# A nanobody against a putative pterin-4-alpha-carbinolamine dehydratase

The target is a putative pterin-4-alpha-carbinolamine dehydratase from Burkholderiaceae.

Target sequence: MKPALTRQQLLSRKSNPAAGARAYTDSEIDVQLSELAGWTLRDGAIERTYAFRDYHDTVAFVNALAWMVHGEDHHPDLQVGYNRCTVRWNTHSCNGISENDFICAAKSDAVFGRGCN

Starting nanobody, numbered sequentially along the chain: QVQLVESGGGSVQAGGSLRLSCVASGDTSSITLIGWFRQAPGKEREGVAALITGGGITYYADSVKGRFTVSLDNAKNTVYLQMNSLKPEDTALYYCAAIKISEKTSSVRELFPYWGQGTQVTVSA

Modelled complex:
Amino acid sequence: MKPALTRQQLLSRKSNPAAGARAYTDSEIDVQLSELAGWTLRDGAIERTYAFRDYHDTVAFVNALAWMVHGEDHHPDLQVGYNRCTVRWNTHSCNGISENDFICAAKSDAVFGRGCN
Amino acid sequence: QVQLVESGGGSVQAGGSLRLSCVASGDTSSITLIGWFRQAPGKEREGVAALITGGGITYYADSVKGRFTVSLDNAKNTVYLQMNSLKPEDTALYYCAAIKISEKTSSVRELFPYWGQGTQVTVSA
């Protein structure tokens, strides 16, 4: 069984093609998600919904997320509402969930925790 | 659609300054962020600076904080990147990119769908 990376270990890593080539098993996903509160596996992606006070804060998060994760060469899918945003990560190159998805999930949480600065 | 055109690149000695411009045209009314990215040969593209159009909030990469300033001229639909105290490490192709989000936006599959062609900045030692 692959040991889970901590939140801090995920935050210190950068997405890369080698990490994106290996899909996690469902068991490995469950273990890794124990380090990422608020993230769940749904329909082939890990996802979290962030809540905000209003639309301006929601858009600020989307903009900050775009800024912070662009260099990861990895694309989330977003569902953007008035006061909430659902962020979904998966890896098409392995048809599943890779370490890169967890790296980017941790970084998404960091963007949210900083108040979208 | 949105078109982005960069200008202002060139060659300069270390310690010098350049100002890049990014002119946005087309359907610009819902642009929420315009940012500058750069890519040096053999390296991955990285974010340099960005500006949120509605609130004036700015972001900078740690490597450029205190040296670079991003600003917006709404009348000209132009975002500027003032680059001071330039270093050889700043040598790269600089791109402008933008995000559009409106209240009718429900799905986003590409965070930066609009990119310019790039402008070259070369800083000699």
């Amino acid at each position: 069984m692959k040991p889970a990376l901590t939140r801090q270990q995920l935050l210190s890593r950068k997405s890369n093609p080698a990490a994106g080539a290996r899909a996690y098993t469902d068991s490995e996903i469950d273990v890794q998600l124990s380090e990422l509160a608020g993230w769940t596996l749904r329909d082939g992606a890990i996802e979290r919904t962030y809540a905000f006070r209003d639309y301006h804060d929601t858009v600020a998060f989307v903009n900050a997320l775009a800024w912070m994760v662009h260099g990861e060469d990895h694309h989330p899918d977003l569902q953007v509402g008035y006061n909430r945003c659902t962020v979904r990560w998966n890896t098409h190159s392995c048809n599943g969930i890779s370490e890169n998805d967890f790296i980017c999930a941790a970084k998404s949480d960091a963007v949210f925790g900083r108040g979208c600065n | 659609q949105v078109q982005l055109v960069e200008s202002g690149g060139g060659s300069v000695q270390a310690g010098g300054s350049l100002r890049l411009s990014c002119v946005a045209s087309g359907d610009t009314s819902s642009i929420t962020l315009i940012g500058w990215f750069r890519q040096a040969p053999g390296k991955e593209r990285e974010g340099v600076a960005a500006l949120i159009t509605g609130g004036g909030i700015t972001y900078y990469a740690d490597s450029v904080k205190g040296r670079f300033t991003v600003s917006l001229d709404n009348a000209k639909n132009t975002v500027y990147l003032q680059m001071n105290s330039l270093k050889p490490e700043d040598t790269a192709l600089y791109y402008c990119a933008a995000i559009k989000i409106s209240e009718k936006t429900s799905s986003v599959r590409e965070l930066f769908p609009y990119w310019g062609q790039g402008t070259q900045v070369t800083v000699s030692a």

Every structure and every verdict on binding below is computed; none of it has been measured.

## CDR2 and CDR3: positions 52, 102 and 112

The first design carries I52T in CDR2 and S102N in CDR3. On this prediction, I52T/S102N would make binding far stronger, and both changes are carried forward. The modelled contacts hardly explain so large a gain. Residue 52 rests against the target's N63 before and after, and residue 102 keeps its backbone hydrogen bond to the target's Y55. The binder's T32, in CDR1, adds a backbone hydrogen bond to N63. Threonine may suit polar N63 better than isoleucine does, but the two changes came together and can't be separated.

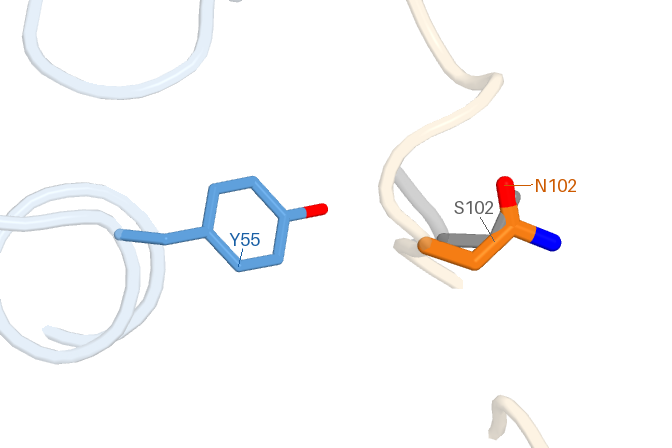
Close-up of S102N near the target's Y55, with the old side chain in gray, the new one in orange and the target in blue. Dashes in these pictures mark polar contacts in a single prediction; a bond that most other predictions lack is treated as absent in the text.

Next come N102Y and F112Q, both in CDR3. N102Y/F112Q in the binder is expected to lower affinity for the target sharply, so the working design stands. Before the change, N102 reaches Y55 through its backbone, and F112 lies against the target's A66. Afterward the model can't place the complex reliably, so there are no new contacts to compare. A likely contributor is glutamine's polar amide, a poor replacement for an aromatic ring against A66, though N102Y may share the blame.

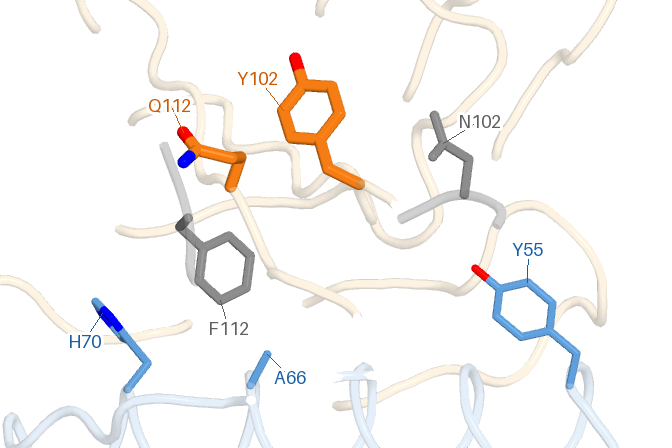
Close-up of N102Y and F112Q, laid onto the earlier design's pose, with the target's Y55, A66 and H70.

## The CDR3 positions around 99, 109 and 111

This design pairs I99L with L111K, again in CDR3. Relative to the working design, I99L/L111K is predicted to make the interaction with the target much weaker, and neither change is kept. I99 only grazes the target's N63 and A66, while L111 rests against A66, V69 and P76. The variant has no dependable modelled pose. Lysine would bring a positive charge to a largely nonpolar patch, which plausibly hurts; the part played by I99L is unknown.

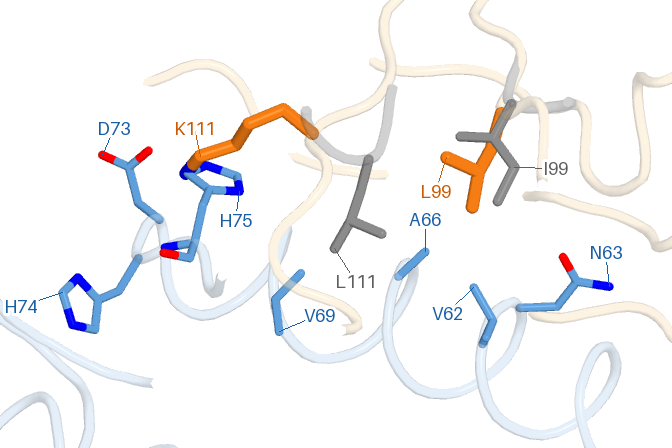
Close-up of I99L and L111K, laid onto the earlier design's pose, with the target's V62, N63, A66, V69, D73, H74 and H75.

Position 99 changes again, this time as I99A, together with R109K. With I99A/R109K in place, the binder is predicted to underperform the working design by a wide margin, and it is set aside. R109 makes only light contact with the target's P76 and D77, and the new complex isn't modelled with any confidence. Lysine keeps arginine's positive charge, so loss of charge near D77 can't be the reason. Alanine does trim the side chain at 99, but these contacts don't settle which change matters.

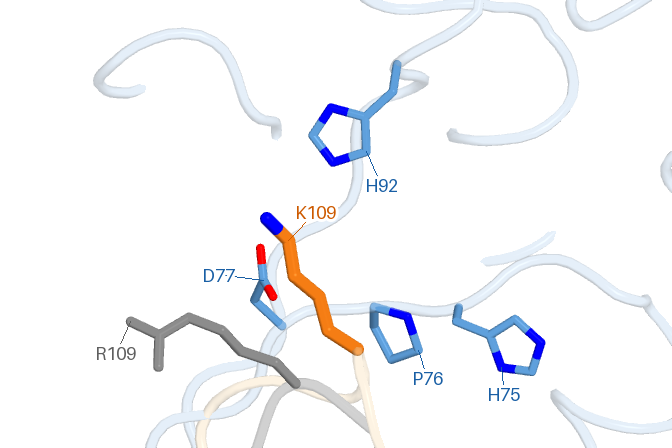
Close-up of R109K, laid onto the earlier design's pose, with the target's H75, P76, D77 and H92.

Now T32V in CDR1 joins I101L in CDR3. On this prediction, T32V/I101L would make binding far weaker, and the working design is unchanged. T32 rests against the target's V59 and hydrogen-bonds to N63 through both its side chain and its backbone; I101 sits against the target's V62. No trustworthy pose survives the changes. Valine is close to threonine in size but has no hydroxyl, so losing the side-chain bond to N63 is a reasonable suspect. I101L, a swap between two greasy side chains, can't be cleared.

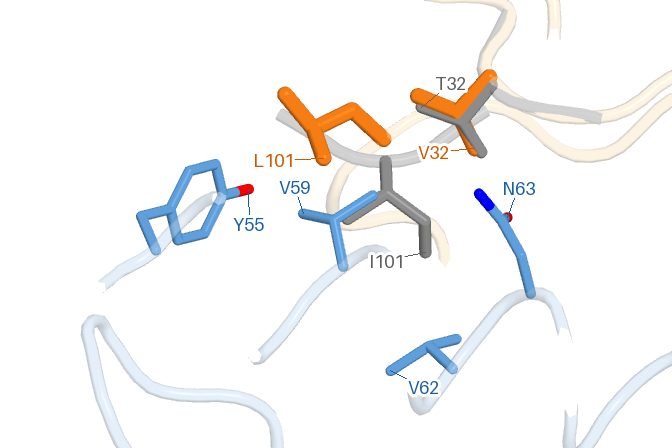
Close-up of T32V and I101L, laid onto the earlier design's pose, with the target's Y55, V59, V62 and N63.

I99L returns, now beside F112N. I99L/F112N in the binder is expected to lower affinity for the target by a large margin, and the working design stays in place. The starting contacts are the ones already described: a light touch from I99 on N63 and A66, and F112 against A66. The modelled interface is again lost. Asparagine, like glutamine earlier, puts a polar amide where an aromatic ring had been, which may be the problem, although I99L is present too.

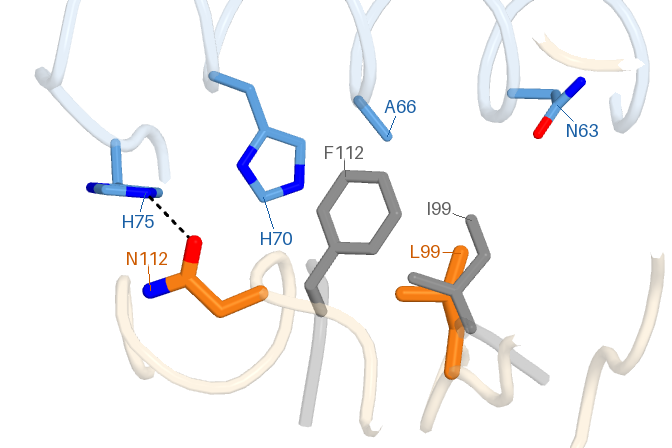
Close-up of I99L and F112N with the target's N63, A66, H70 and H75.

## CDR2, CDR1 and the strand-facing part of CDR3

Four changes arrive at once: G55S and I57T in CDR2, T105V and E110D in CDR3. Relative to the working design, G55S/I57T/T105V/E110D is predicted to make the interaction with the target much weaker, and all four are dropped. Only T105 touches the target at all, and then just lightly, at V80. The other three have no steady contact, and the variant gives no reliable pose. The contacts therefore don't explain the drop. Even positions that seem idle can't be assumed free to change.

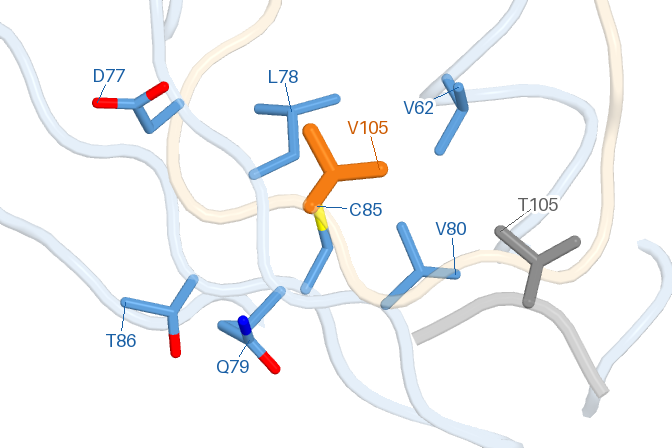
Close-up of T105V, laid onto the earlier design's pose, with the target's V62, D77, L78, Q79, V80, C85 and T86.

The next design has L33D in CDR1 and S107A in CDR3. With L33D/S107A in place, the binder is predicted to fall far short of the working design, which remains the reference. L33 sits against N63, and S107 hydrogen-bonds to the target's Q79. After the changes the complex can't be modelled confidently. Two losses are plausible: aspartate replaces a nonpolar contact with a negative charge, and alanine has no hydroxyl to offer Q79. Nothing here separates them.

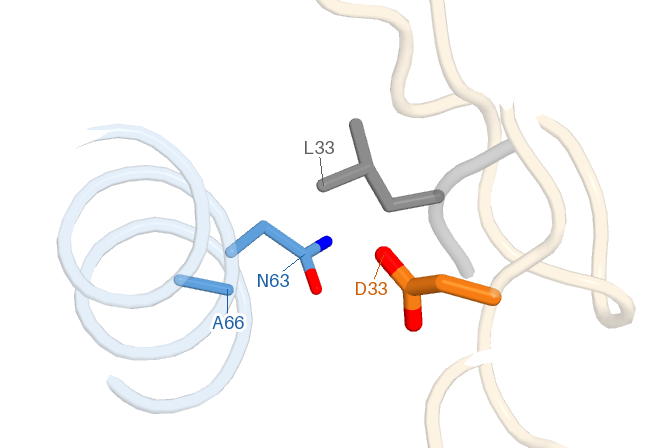
Close-up of L33D with the target's N63 and A66.

## CDR2 and CDR3 around N63 and W67

Here A50S and G54R in CDR2 combine with N102S and F112Y in CDR3. On this prediction, A50S/G54R/N102S/F112Y would make binding stronger, and the whole set is carried forward. A50 had only rested against the target's W67; S50 hydrogen-bonds to both N63 and W67. Y112 keeps the contact with A66 and adds a hydrogen bond to N63. In exchange, T32 gives up its two hydrogen bonds to N63. R54 has no steady contact, and S102, back to its starting identity, only brushes Y55 and V80. The new hydroxyls at 50 and 112 are the likeliest help, but the four changes aren't separated.

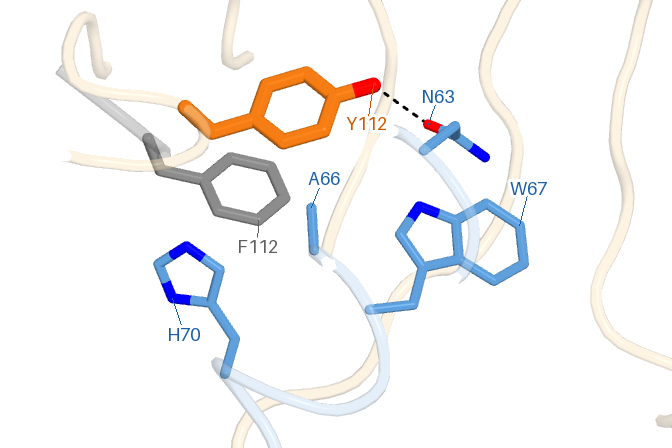
Close-up of F112Y with the target's N63, A66, W67 and H70.

Another set of four follows: Y59I in CDR2, with S106G, V108G and Y112F in CDR3. Y59I/S106G/V108G/Y112F in the binder is expected to lower affinity for the target greatly, so none of it is retained. Y59 lies against the target's A60, N63 and W67. S106 and V108 pair backbone to backbone with V80 and L78, and Y112 bonds to N63. The modelled pose falls apart. The set strips an aromatic ring from 59, side chains from 106 and 108, and a hydroxyl from 112; any of these could contribute.

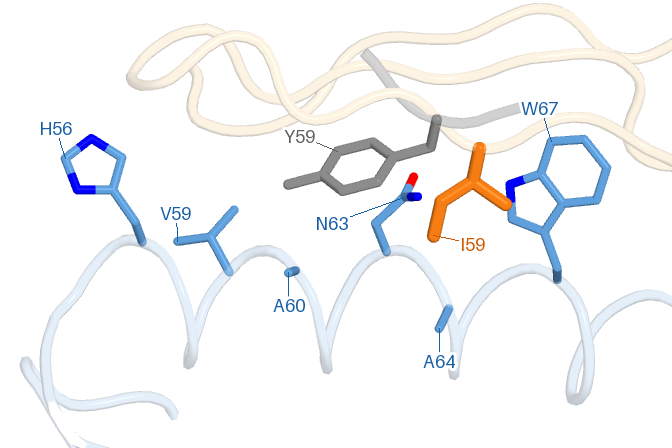
Close-up of Y59I with the target's H56, V59, A60, N63, A64 and W67.

## CDR3 positions 100 and 105

K100F and T105A are both in CDR3. Relative to the working design, K100F/T105A is predicted to make the interaction with the target stronger, and both changes are kept. The contacts give little reason for it. Residue 100 has no steady contact as lysine or as phenylalanine, and residue 105 grazes the target's Q79, V80 and G81 in either form. The one clear difference is a loss, with Y59 no longer resting against N63. The cause may lie within the nanobody, but contacts with the target can't show that.

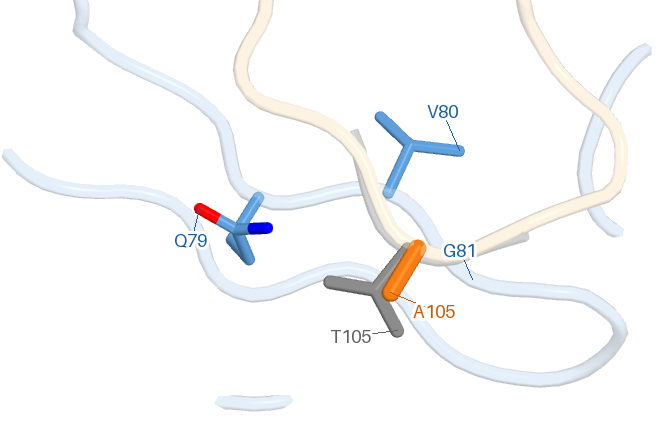
Close-up of T105A with the target's Q79, V80 and G81.

## CDR1 and CDR2 against the V59–W67 helix

L33F in CDR1 is paired with Y59S in CDR2. With L33F/Y59S in place, the binder is predicted to underperform the working design badly, and the changes are not adopted. L33 now sits against V59 and N63, and Y59 against A60 and W67. The variant has no pose worth reading. Serine removes the ring that faced W67, a likely loss. Phenylalanine stays nonpolar at 33 but is bulkier than leucine, so it may add to the trouble.

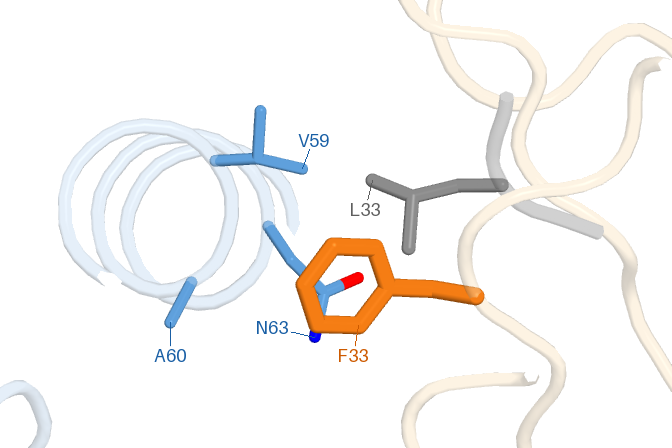
Close-up of L33F with the target's V59, A60 and N63.

T32I in CDR1 now comes with I57H in CDR2. On this prediction, T32I/I57H would make binding far weaker, and the working design is left alone. This time there are contacts to compare, in a shifted pose. I32 reaches the target's Y55, H56 and V59, where T32 met only V59. Residue 57 leaves H56 and, as histidine, grazes G115, C116 and N117. The binder's R54 gains a salt bridge with the target's D54, but F37 loses W67 and H70, and E44 loses K14. The new contacts evidently don't compensate in the prediction; which change moves the pose is unclear.

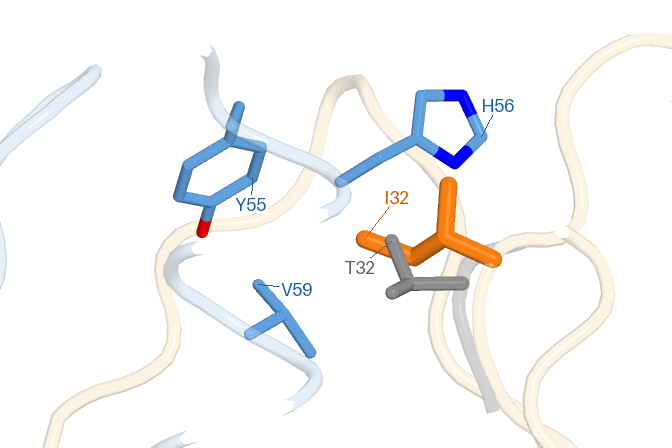
Close-up of T32I, with the old binder laid onto the new pose, and the target's Y55, H56 and V59.

Next are L33R in CDR1 and S102E in CDR3. L33R/S102E in the binder is expected to lower affinity for the target severely, and both are discarded. L33 rests against V59 and N63, while S102 only skims Y55. No confident arrangement remains after the changes. Arginine puts a positive charge where leucine had met V59, a probable mismatch. Glutamate's share can't be judged.

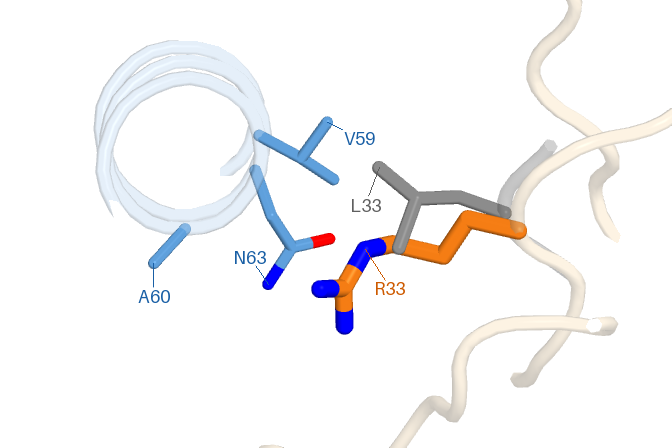
Close-up of L33R, laid onto the earlier design's pose, with the target's V59, A60 and N63.

## Positions 50, 59 and 108

S50P and Y59F fall together in CDR2. Relative to the working design, S50P/Y59F is predicted to make the interaction with the target much weaker, so the reference doesn't move. S50 supplies hydrogen bonds to N63 and W67; Y59 lies against A60 and W67. The new complex has no reliable model. Proline has no hydroxyl to replace serine's, which may matter. Phenylalanine keeps the aromatic ring at 59, so ring loss can't be the explanation there.

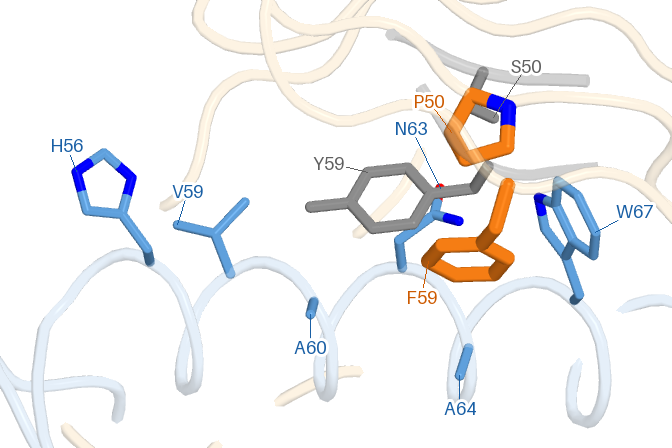
Close-up of S50P and Y59F, laid onto the earlier design's pose, with the target's H56, V59, A60, N63, A64 and W67.

S50T in CDR2 is then joined to V108Y in CDR3. With S50T/V108Y in place, the binder is predicted to trail the working design by a wide margin, and neither change is accepted. Threonine retains a hydroxyl at 50, so a missing hydroxyl doesn't account for this result. V108 pairs with L78 through its backbone and rests against L78 and V80. The altered complex can't be placed with confidence. Tyrosine is much larger than valine and may not fit beside that strand, though S50T also adds bulk.

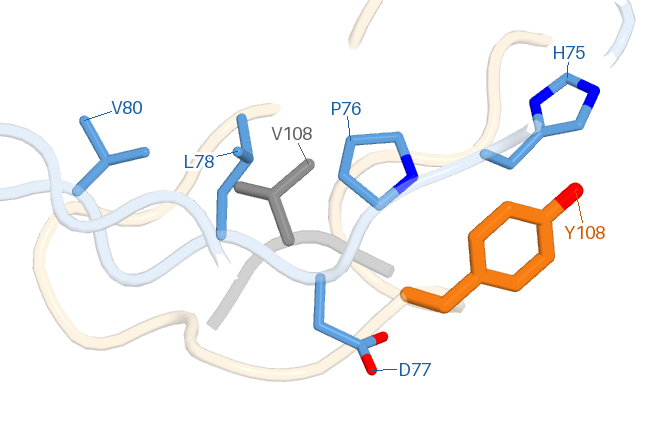
Close-up of V108Y, laid onto the earlier design's pose, with the target's H75, P76, D77, L78 and V80.

## The best design

The best design overall is the one that took up K100F/T105A. Against the starting nanobody it carries A50S, I52T, G54R, K100F, T105A and F112Y, with S102 back as it began. It is predicted to bind far better than the start, through a confidently modelled interface.

Best design: QVQLVESGGGSVQAGGSLRLSCVASGDTSSITLIGWFRQAPGKEREGVASLTTRGGITYYADSVKGRFTVSLDNAKNTVYLQMNSLKPEDTALYYCAAIFISEKASSVRELYPYWGQGTQVTVSA

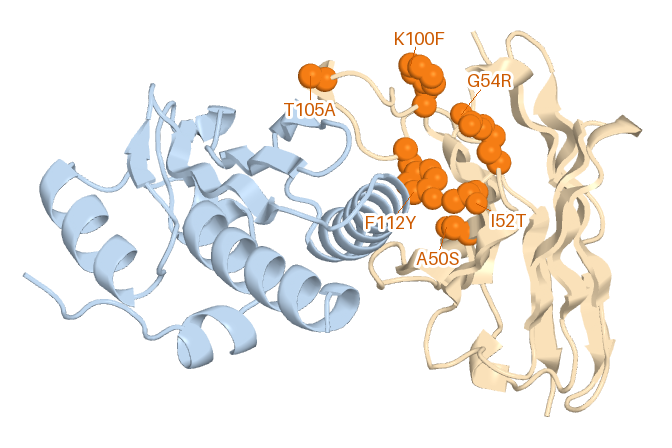
The whole final complex, with the target in pale blue, the binder in pale orange, and the side chains that differ from the start as orange spheres.

## What this target wants from a binder

The predictions favor a binder that covers the target's helix from Y55 to G71 and pairs with its strand at L78 to V80.

Against the helix, they favor a small hydroxyl side chain at 50: serine came in with a gain, while proline and threonine both appear in losing designs. Position 112 favors an aromatic ring, with tyrosine's hydroxyl reaching N63; glutamine and asparagine are best avoided there. Leucine is the safest choice at 33, since aspartate, arginine and phenylalanine all accompany large predicted losses. Tyrosine is likewise safest at 59, and threonine at 32.

Along the strand, S106 and V108 supply backbone pairing, and S107 bonds to Q79. A mid-sized side chain looks best at 108, where both glycine and tyrosine coincide with losses. At 111, a nonpolar leucine suits the patch formed by L65, A66, V69, P76 and L78, and a charge is better avoided.

Isoleucine at 99 is worth keeping despite its light contacts. Position 102 is less settled: serine and asparagine both occur in improved designs, while tyrosine and glutamate occur only in losing ones. Since every design changed at least two residues, these preferences remain provisional, and single changes would be the way to test them.